How can a binder grip a surface that mixes greasy side chains with charged ones and with the backbone of a strand? Each asks for different chemistry, within a small space. That was the problem posed by the addiction module toxin RelE from the Parcubacteria group, and the binder was a nanobody. All structures and outcomes here were predicted by computer, and none was measured.

The target sequence, possibly one domain of the protein: MPTLEKLLFKFNKEDRKILEYLISRIASPNWQSLNIKKLKGYQDIFRLRKGKIRIIFIKIGKNIRIINIERRKENTYNL

The starting nanobody: QVQLQESGGGLVQAGGSLRLSCAASGRTDDISIMGWFRKAPGKEREFVAAISWSSGNVYYADSVKGRFAFSRDNAKNTVYLQMNSLKPEDTAVYYCVALEIRLSGKSIVISAQYWGQGTQVTVSS

Computed backbone of the complex, before any changes:
Amino acid sequence: MPTLEKLLFKFNKEDRKILEYLISRIASPNWQSLNIKKLKGYQDIFRLRKGKIRIIFIKIGKNIRIINIERRKENTYNL
Amino acid sequence: QVQLQESGGGLVQAGGSLRLSCAASGRTDDISIMGWFRKAPGKEREFVAAISWSSGNVYYADSVKGRFAFSRDNAKNTVYLQMNSLKPEDTAVYYCVALEIRLSGKSIVISAQYWGQGTQVTVSS
Repeated sequence: MPTLEKLLFKFNKEDRKILEYLISRIASPNWQSLNIKKLKGYQDIFRLRKGKIRIIFIKIGKNIRIINIERRKENTYNL
Repeated sequence: QVQLQESGGGLVQAGGSLRLSCAASGRTDDISIMGWFRKAPGKEREFVAAISWSSGNVYYADSVKGRFAFSRDNAKNTVYLQMNSLKPEDTAVYYCVALEIRLSGKSIVISAQYWGQGTQVTVSS
């Protein structure tokens, strides 16, 4: 059985902590203080941002499916 | 199925301490996160603390950090919330929650949520 830590293995240690926290928060009925935006054109799809991490998830009632977890790339200008 | 039994609530004077317990029974092997939420009168239910079962990492709301300590006893499938330096604004019904999280295809799914009945904490001035 894959544990939550195993499901998040591809992320570094700091990002795994952020992801565990965010997952515990999106399950709650109160998203206060979270940077969550409903995606235009969809009723049940949301984007959550914290720092460089972006999560796209579907929430229908109590059902939550995380469909994408990304780390935003920084554009570093090294000319 | 998972059942959660909460205990340890009560009436306490400001500055006092209480220890909440939540015992999980039933099919507990799939629990990924356990947590505490609270509902105060006139407010929505808010996050208090959570523990990741596999990593052991603990997360706190800013309002309770440094005053509350979340811990677990794996042998008894029980988690605790030690509440110190209690304030009147900590007055609420405290709910235990357990989350099952699994992989479905390539998606991470919160596949089940189990909630306790809540325990009242009242902090008098």

Residues are numbered sequentially along each chain, not by an antibody scheme. Substitutions were always in the binder, and each variant was made from and compared with the reference, the best design up to that point.

## Variant 1: positions 30, 99 and 101

D to N at position 30, L to W at 99 and I to T at 101 together weakened the modelled interaction. W99 reached target S24 as well as A27, but N30 only grazed target M1, and T101 gave up isoleucine's packing against target L4 and I23. A small polar residue may have suited that greasy patch poorly.

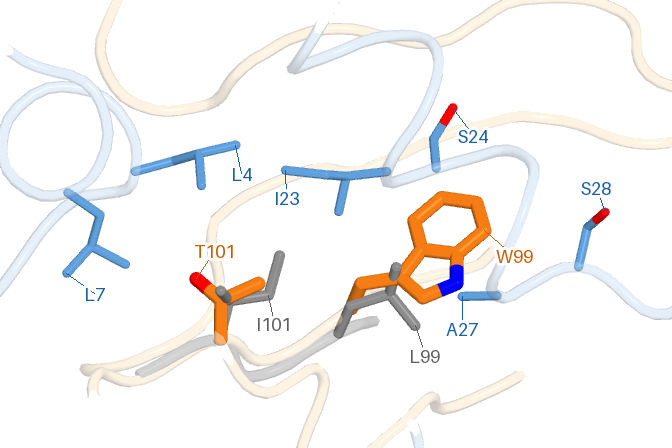
L to W at 99 and I to T at 101 near target L4, I23, S24 and A27, with old side chains gray, new ones orange and target residues blue. In every panel, a dashed line is a polar contact in that particular model; the text counts only contacts that most of the models share.

## Variant 2: position 107

S to D at position 107, in CDR3, was predicted to be helpful. Serine had simply rested against target R65. Aspartate formed a salt bridge with it and also touched target I66 and I67, while binder S104 gained a hydrogen bond to R65. Pairing opposite charges probably explained the gain, and this variant became the reference.

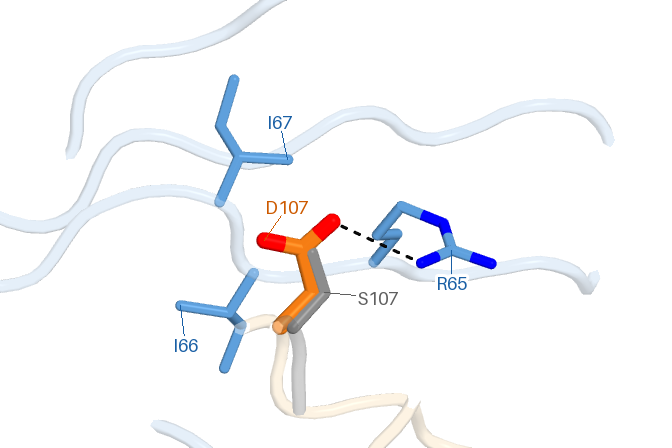
S to D at 107, with target R65, I66 and I67.

## Variant 3: position 107 again

With D to E at position 107, the modelled interaction got weaker. The salt bridge to target R65 survived, but the contact with target I66 and the hydrogen bond from binder S104 disappeared. Charge alone was apparently not enough, and the shorter acid seemed to fit better.

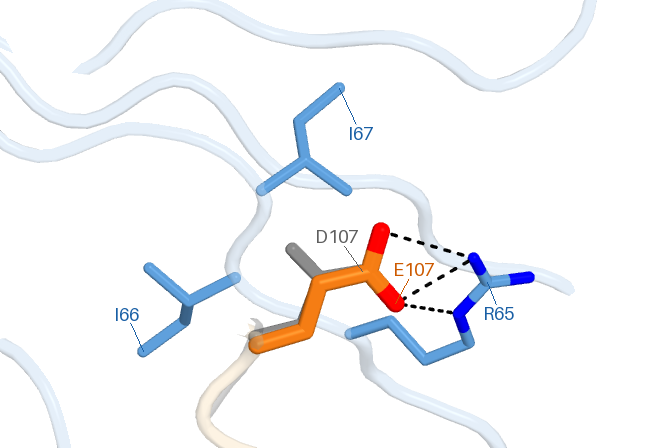
D to E at 107, with target R65, I66 and I67.

## Variant 4: position 109

V to T at position 109 was predicted to be very harmful. Valine had lain against target R65, whereas threonine hydrogen-bonded to target N63. The pose shifted, and binder Y59 lost hold of target K17. The two side chains are nearly the same size, so the new hydroxyl may have favored a poorer arrangement.

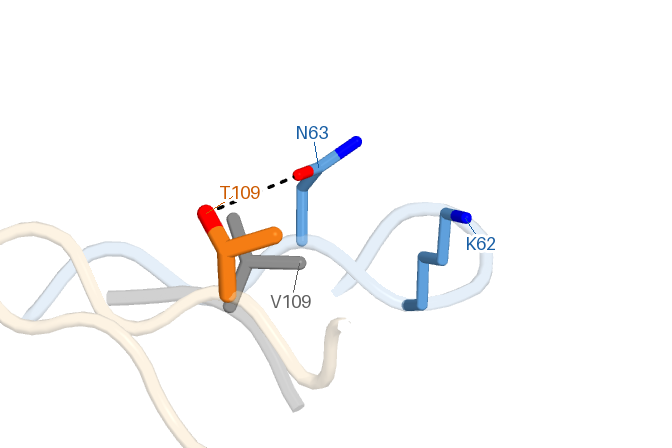
V to T at 109 near target K62 and N63, with the old binder superposed on the new pose.

## Variant 5: positions 59, 99, 108 and 110

Y to H at position 59, L to K at 99, I to P at 108 and I to L at 110 made the modelled interaction far weaker. No reliable pose emerged. In the reference, binder I108 and I110 made backbone hydrogen bonds with the target strand at I66 and I64. Proline lacks an amide hydrogen and could have disrupted that pairing, though any of the four substitutions might have contributed.

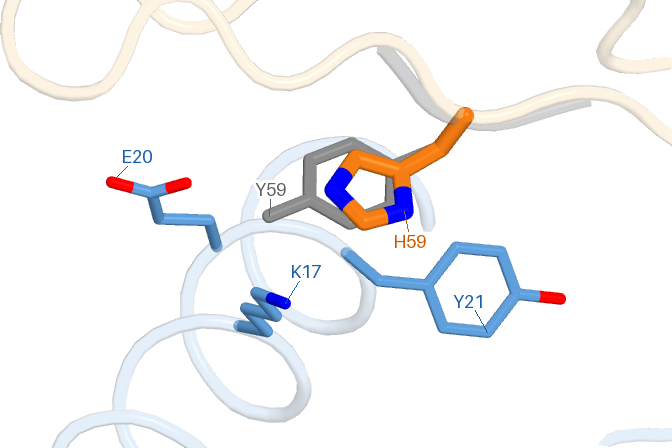
Y to H at 59, superposed on the earlier pose, with target K17, E20 and Y21.

## Variant 6: positions 52, 102 and 113

S to G at position 52, R to I at 102 and Q to A at 113 were jointly predicted to be harmful. Binder S52 had hydrogen-bonded to target E20, and Q113 to the backbone of target K62, and both bonds vanished. Position 102 had little contact to lose. The missing bonds were plausible causes, though neither was tested alone.

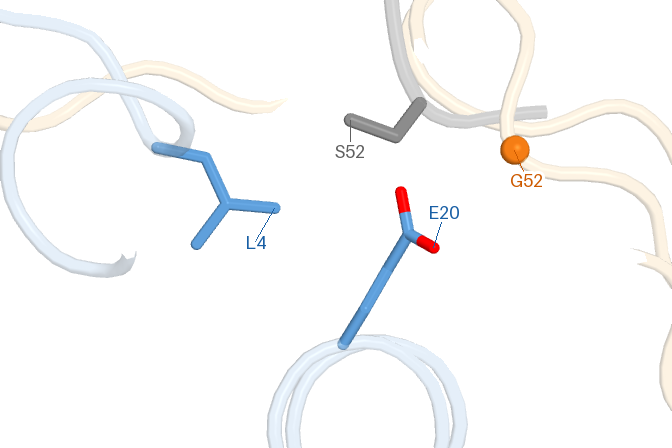
S to G at 52, with target L4 and E20.

## Variant 7: positions 55, 59, 103 and 104

S to D at position 55, Y to R at 59, L to M at 103 and S to R at 104 sharply weakened the modelled interaction. The binder could not be placed with confidence. Like charges may have clashed: an acid replaced a hydrogen-bond partner of target E20, and an arginine replaced a partner of target R65.

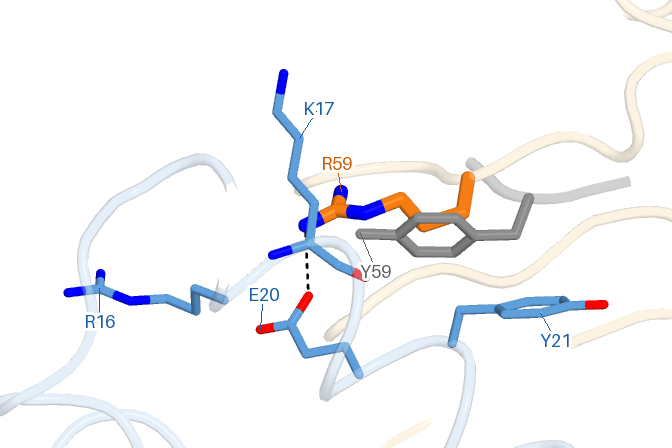
Y to R at 59, with target R16, K17, E20 and Y21.

## Variant 8: positions 33, 59 and 103

I to V at position 33, Y to M at 59 and L to M at 103 were predicted to do great harm, leaving no trustworthy pose. Binder I33 had touched target L4 and S24, and L103 had touched target L7. Y59, in CDR2, had packed against target K17, E20 and Y21 and hydrogen-bonded to the first two. Methionine has neither ring nor hydroxyl, which made that substitution a suspect.

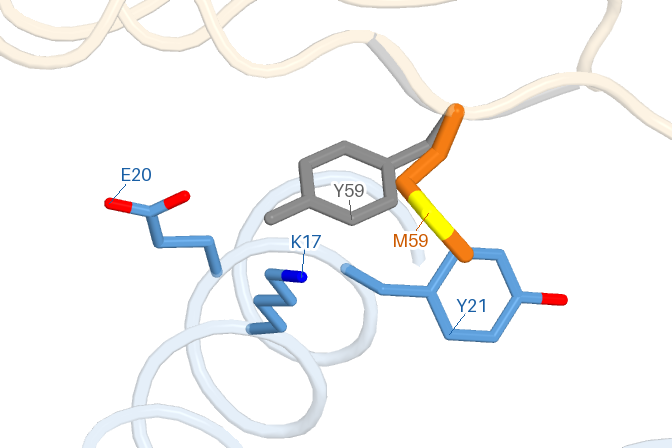
Y to M at 59, superposed on the earlier pose, with target K17, E20 and Y21.

## Variant 9: position 110

After I to W at position 110, the modelled interaction was much weaker. Isoleucine had nestled among target I23, A27 and I64, and with tryptophan no dependable pose was found. The large ring was probably too bulky for that space.

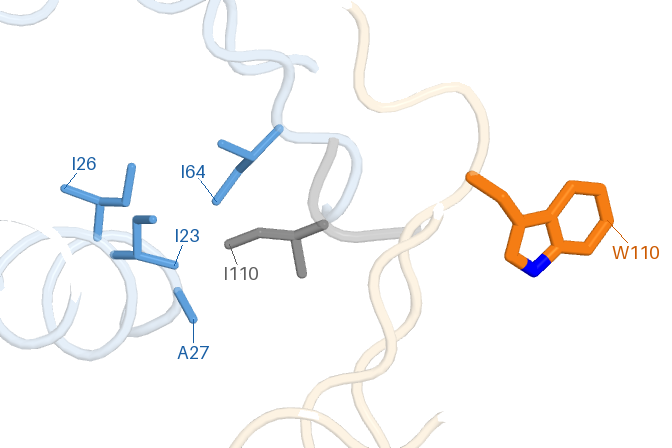
I to W at 110, superposed on the earlier pose, with target I23, I26, A27 and I64.

## Variant 10: positions 52, 54, 99 and 103

S to N at position 52, S to D at 54, L to G at 99 and L to M at 103 were predicted to be severely harmful. The pose became uncertain. Binder S52 had bonded to target E20 and S54 to the backbone of target E5, so the new acid may have met repulsion. Glycine also removed the side chain that had covered target A27.

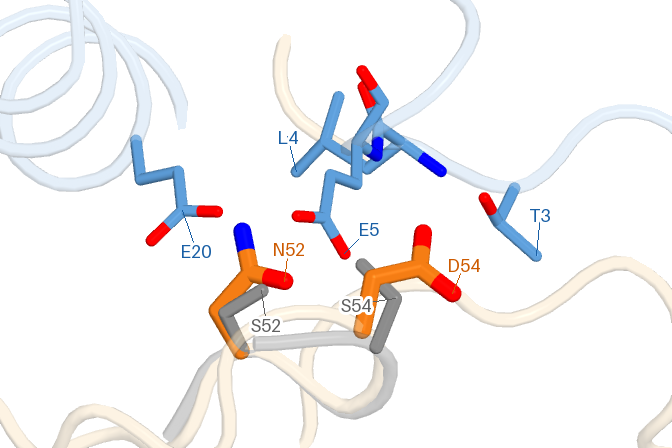
S to N at 52 and S to D at 54, superposed on the earlier pose, with target T3, L4, E5 and E20.

## Variant 11: positions 30, 103 and 104

D to Q at position 30, L to A at 103 and S to Q at 104 strengthened the modelled interaction. Binder Q30 still touched target M1, and A103 only brushed target L7. Q104 kept the hydrogen bond to target R65 and added packing against it, perhaps through its greater length. The credit could not be divided, and all three entered the new reference.

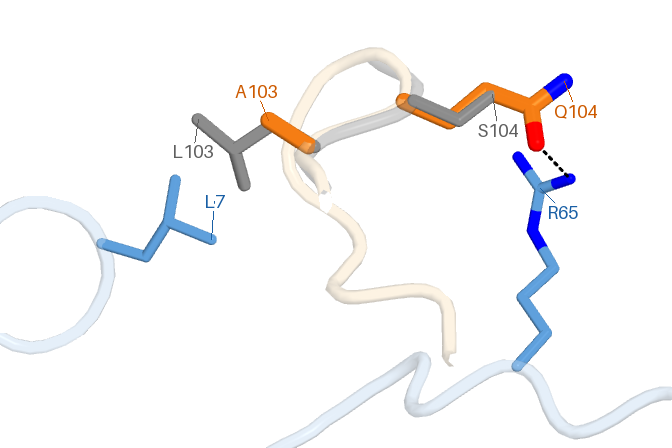
L to A at 103 and S to Q at 104, with target L7 and R65.

## Variant 12: positions 50, 52, 59 and 108

A to L at position 50, S to P at 52, Y to Q at 59 and I to V at 108 left the modelled interaction weaker. Binder L50 gained packing on target Y21, S24 and R25, but positions 52 and 59 lost their hydrogen bonds to target E20. The pose moved, and the backbone at 108 paired with target I64 instead of I66. The added packing apparently did not make up for these changes.

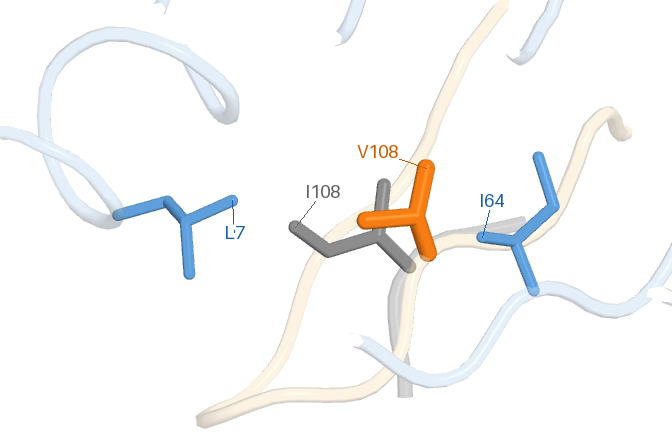
I to V at 108 near target L7 and I64, with the old binder superposed on the new pose.

## Variant 13: positions 30, 54, 102 and 111

Q back to D at position 30, S to G at 54, R to T at 102 and S to N at 111 were predicted to help. The substituted residues hardly explained why: D30 left target M1, G54 lost the bond to target E5, and T102 and N111 made only faint contact. Elsewhere, binder S32 and I108 gained packing on target L4, and A103 on target L7, so the loops may have settled closer. This became the reference.

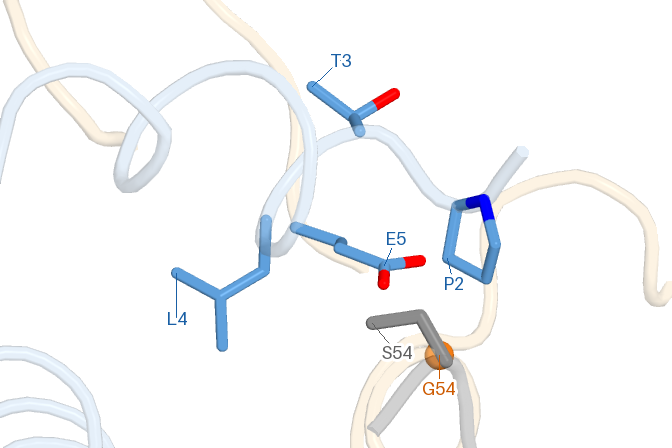
S to G at 54, with target P2, T3, L4 and E5.

## Variant 14: position 29

D to Q at position 29, in CDR1, was predicted to be harmless but brought no gain. Neither side chain made lasting contact with the target, and the reference stayed.

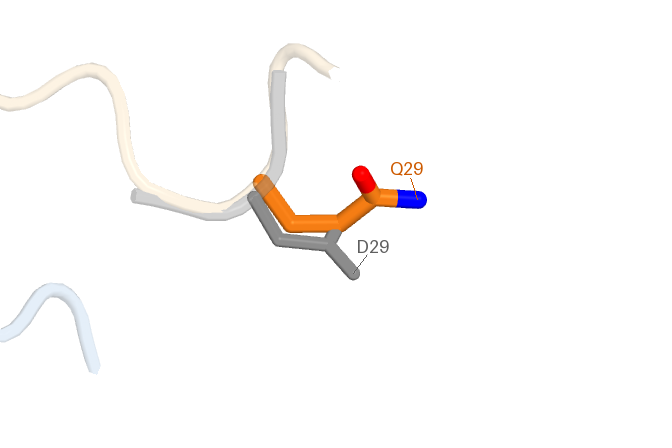
D to Q at 29, with no target residue close enough to draw.

## Variant 15: position 101

I to L at position 101 weakened the modelled interaction. Both isomers touched target L4, but binder I108 lost its packing on target L4, I110 on target I23, and Q113 on target A27. Isoleucine's branching near the backbone may have helped hold these CDR3 neighbors in place.

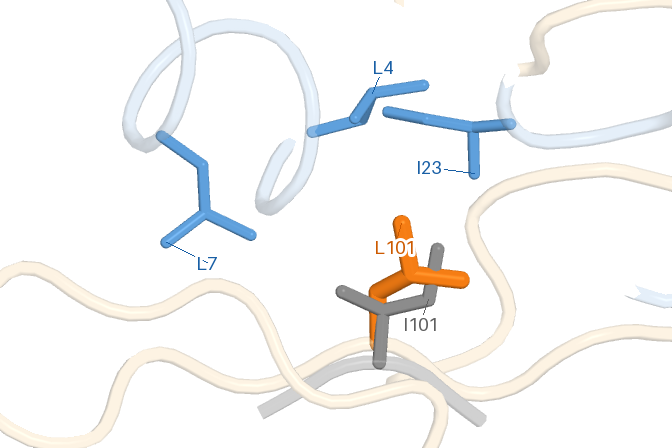
I to L at 101, with target L4, L7 and I23.

## Variant 16: position 108

I to L at position 108 was predicted to be harmful. Leucine kept the backbone bond to target I66 and packing on L7 and I66, but no longer reached target L4 or I23. Binder I33 and I110 lost target I23 too. Shape seemed to matter as well as greasiness.

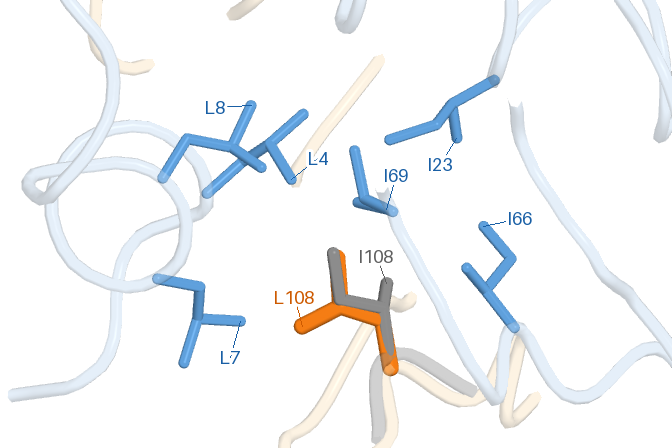
I to L at 108, with target L4, L7, I23 and I66.

## Variant 17: positions 30, 53, 104 and 113

D to N at position 30, W to L at 53, Q to E at 104 and Q to A at 113 left the modelled interaction about the same. Binder N30 and L53 scarcely met the target. E104 traded a hydrogen bond for a salt bridge with target R65, while A113 lost the bonds to the backbone of target A27 and K62. Gains and losses may have cancelled, and the reference was retained.

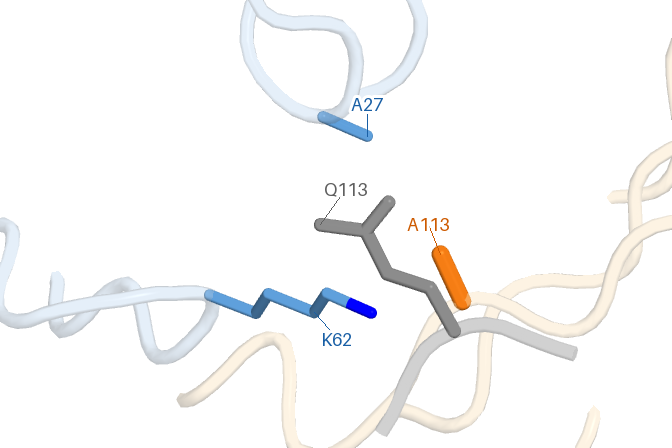
Q to A at 113, with target A27 and K62.

## What this target wanted

The best design was variant 13, with a confidently modelled interface and a predicted interaction far stronger than at the start. It carried G54, T102, A103, Q104, D107 and N111.

Its sequence: QVQLQESGGGLVQAGGSLRLSCAASGRTDDISIMGWFRKAPGKEREFVAAISWGSGNVYYADSVKGRFAFSRDNAKNTVYLQMNSLKPEDTAVYYCVALEITAQGKDIVINAQYWGQGTQVTVSS

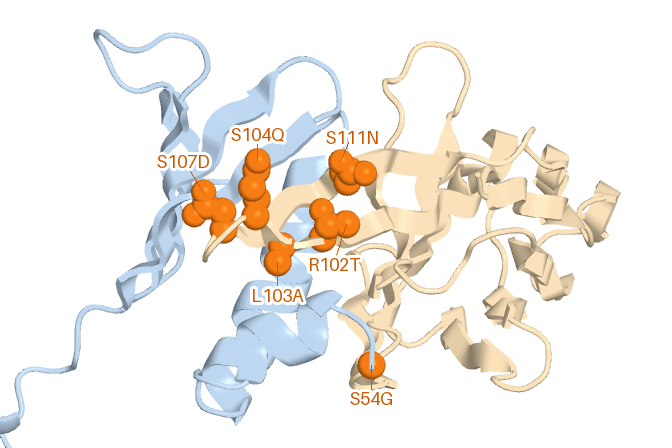
The final complex, with the target pale blue, the binder pale orange and side chains that differ from the start as orange spheres.

The predictions favored a CDR3 that paired its backbone with target I64 and I66 and filled the greasy surface around target L4, L7 and I23. Isoleucine was preferred at binder positions 101, 108 and 110, and valine at 109. Beside target R65, they favored aspartate at 107, with glutamine at 104 as a compatible partner.

On the helical face, they favored keeping binder S52, S55, N57 and Y59 as hydrogen-bond donors around target E20. Every variant that replaced S52 or Y59 fared worse, although each carried other substitutions too.

The predictions argued against bulk at 110, a hydroxyl at 109, a longer acid at 107 and even leucine at 101 or 108. Less directly, they cautioned against proline in the paired strand and like charges facing target E20 or R65.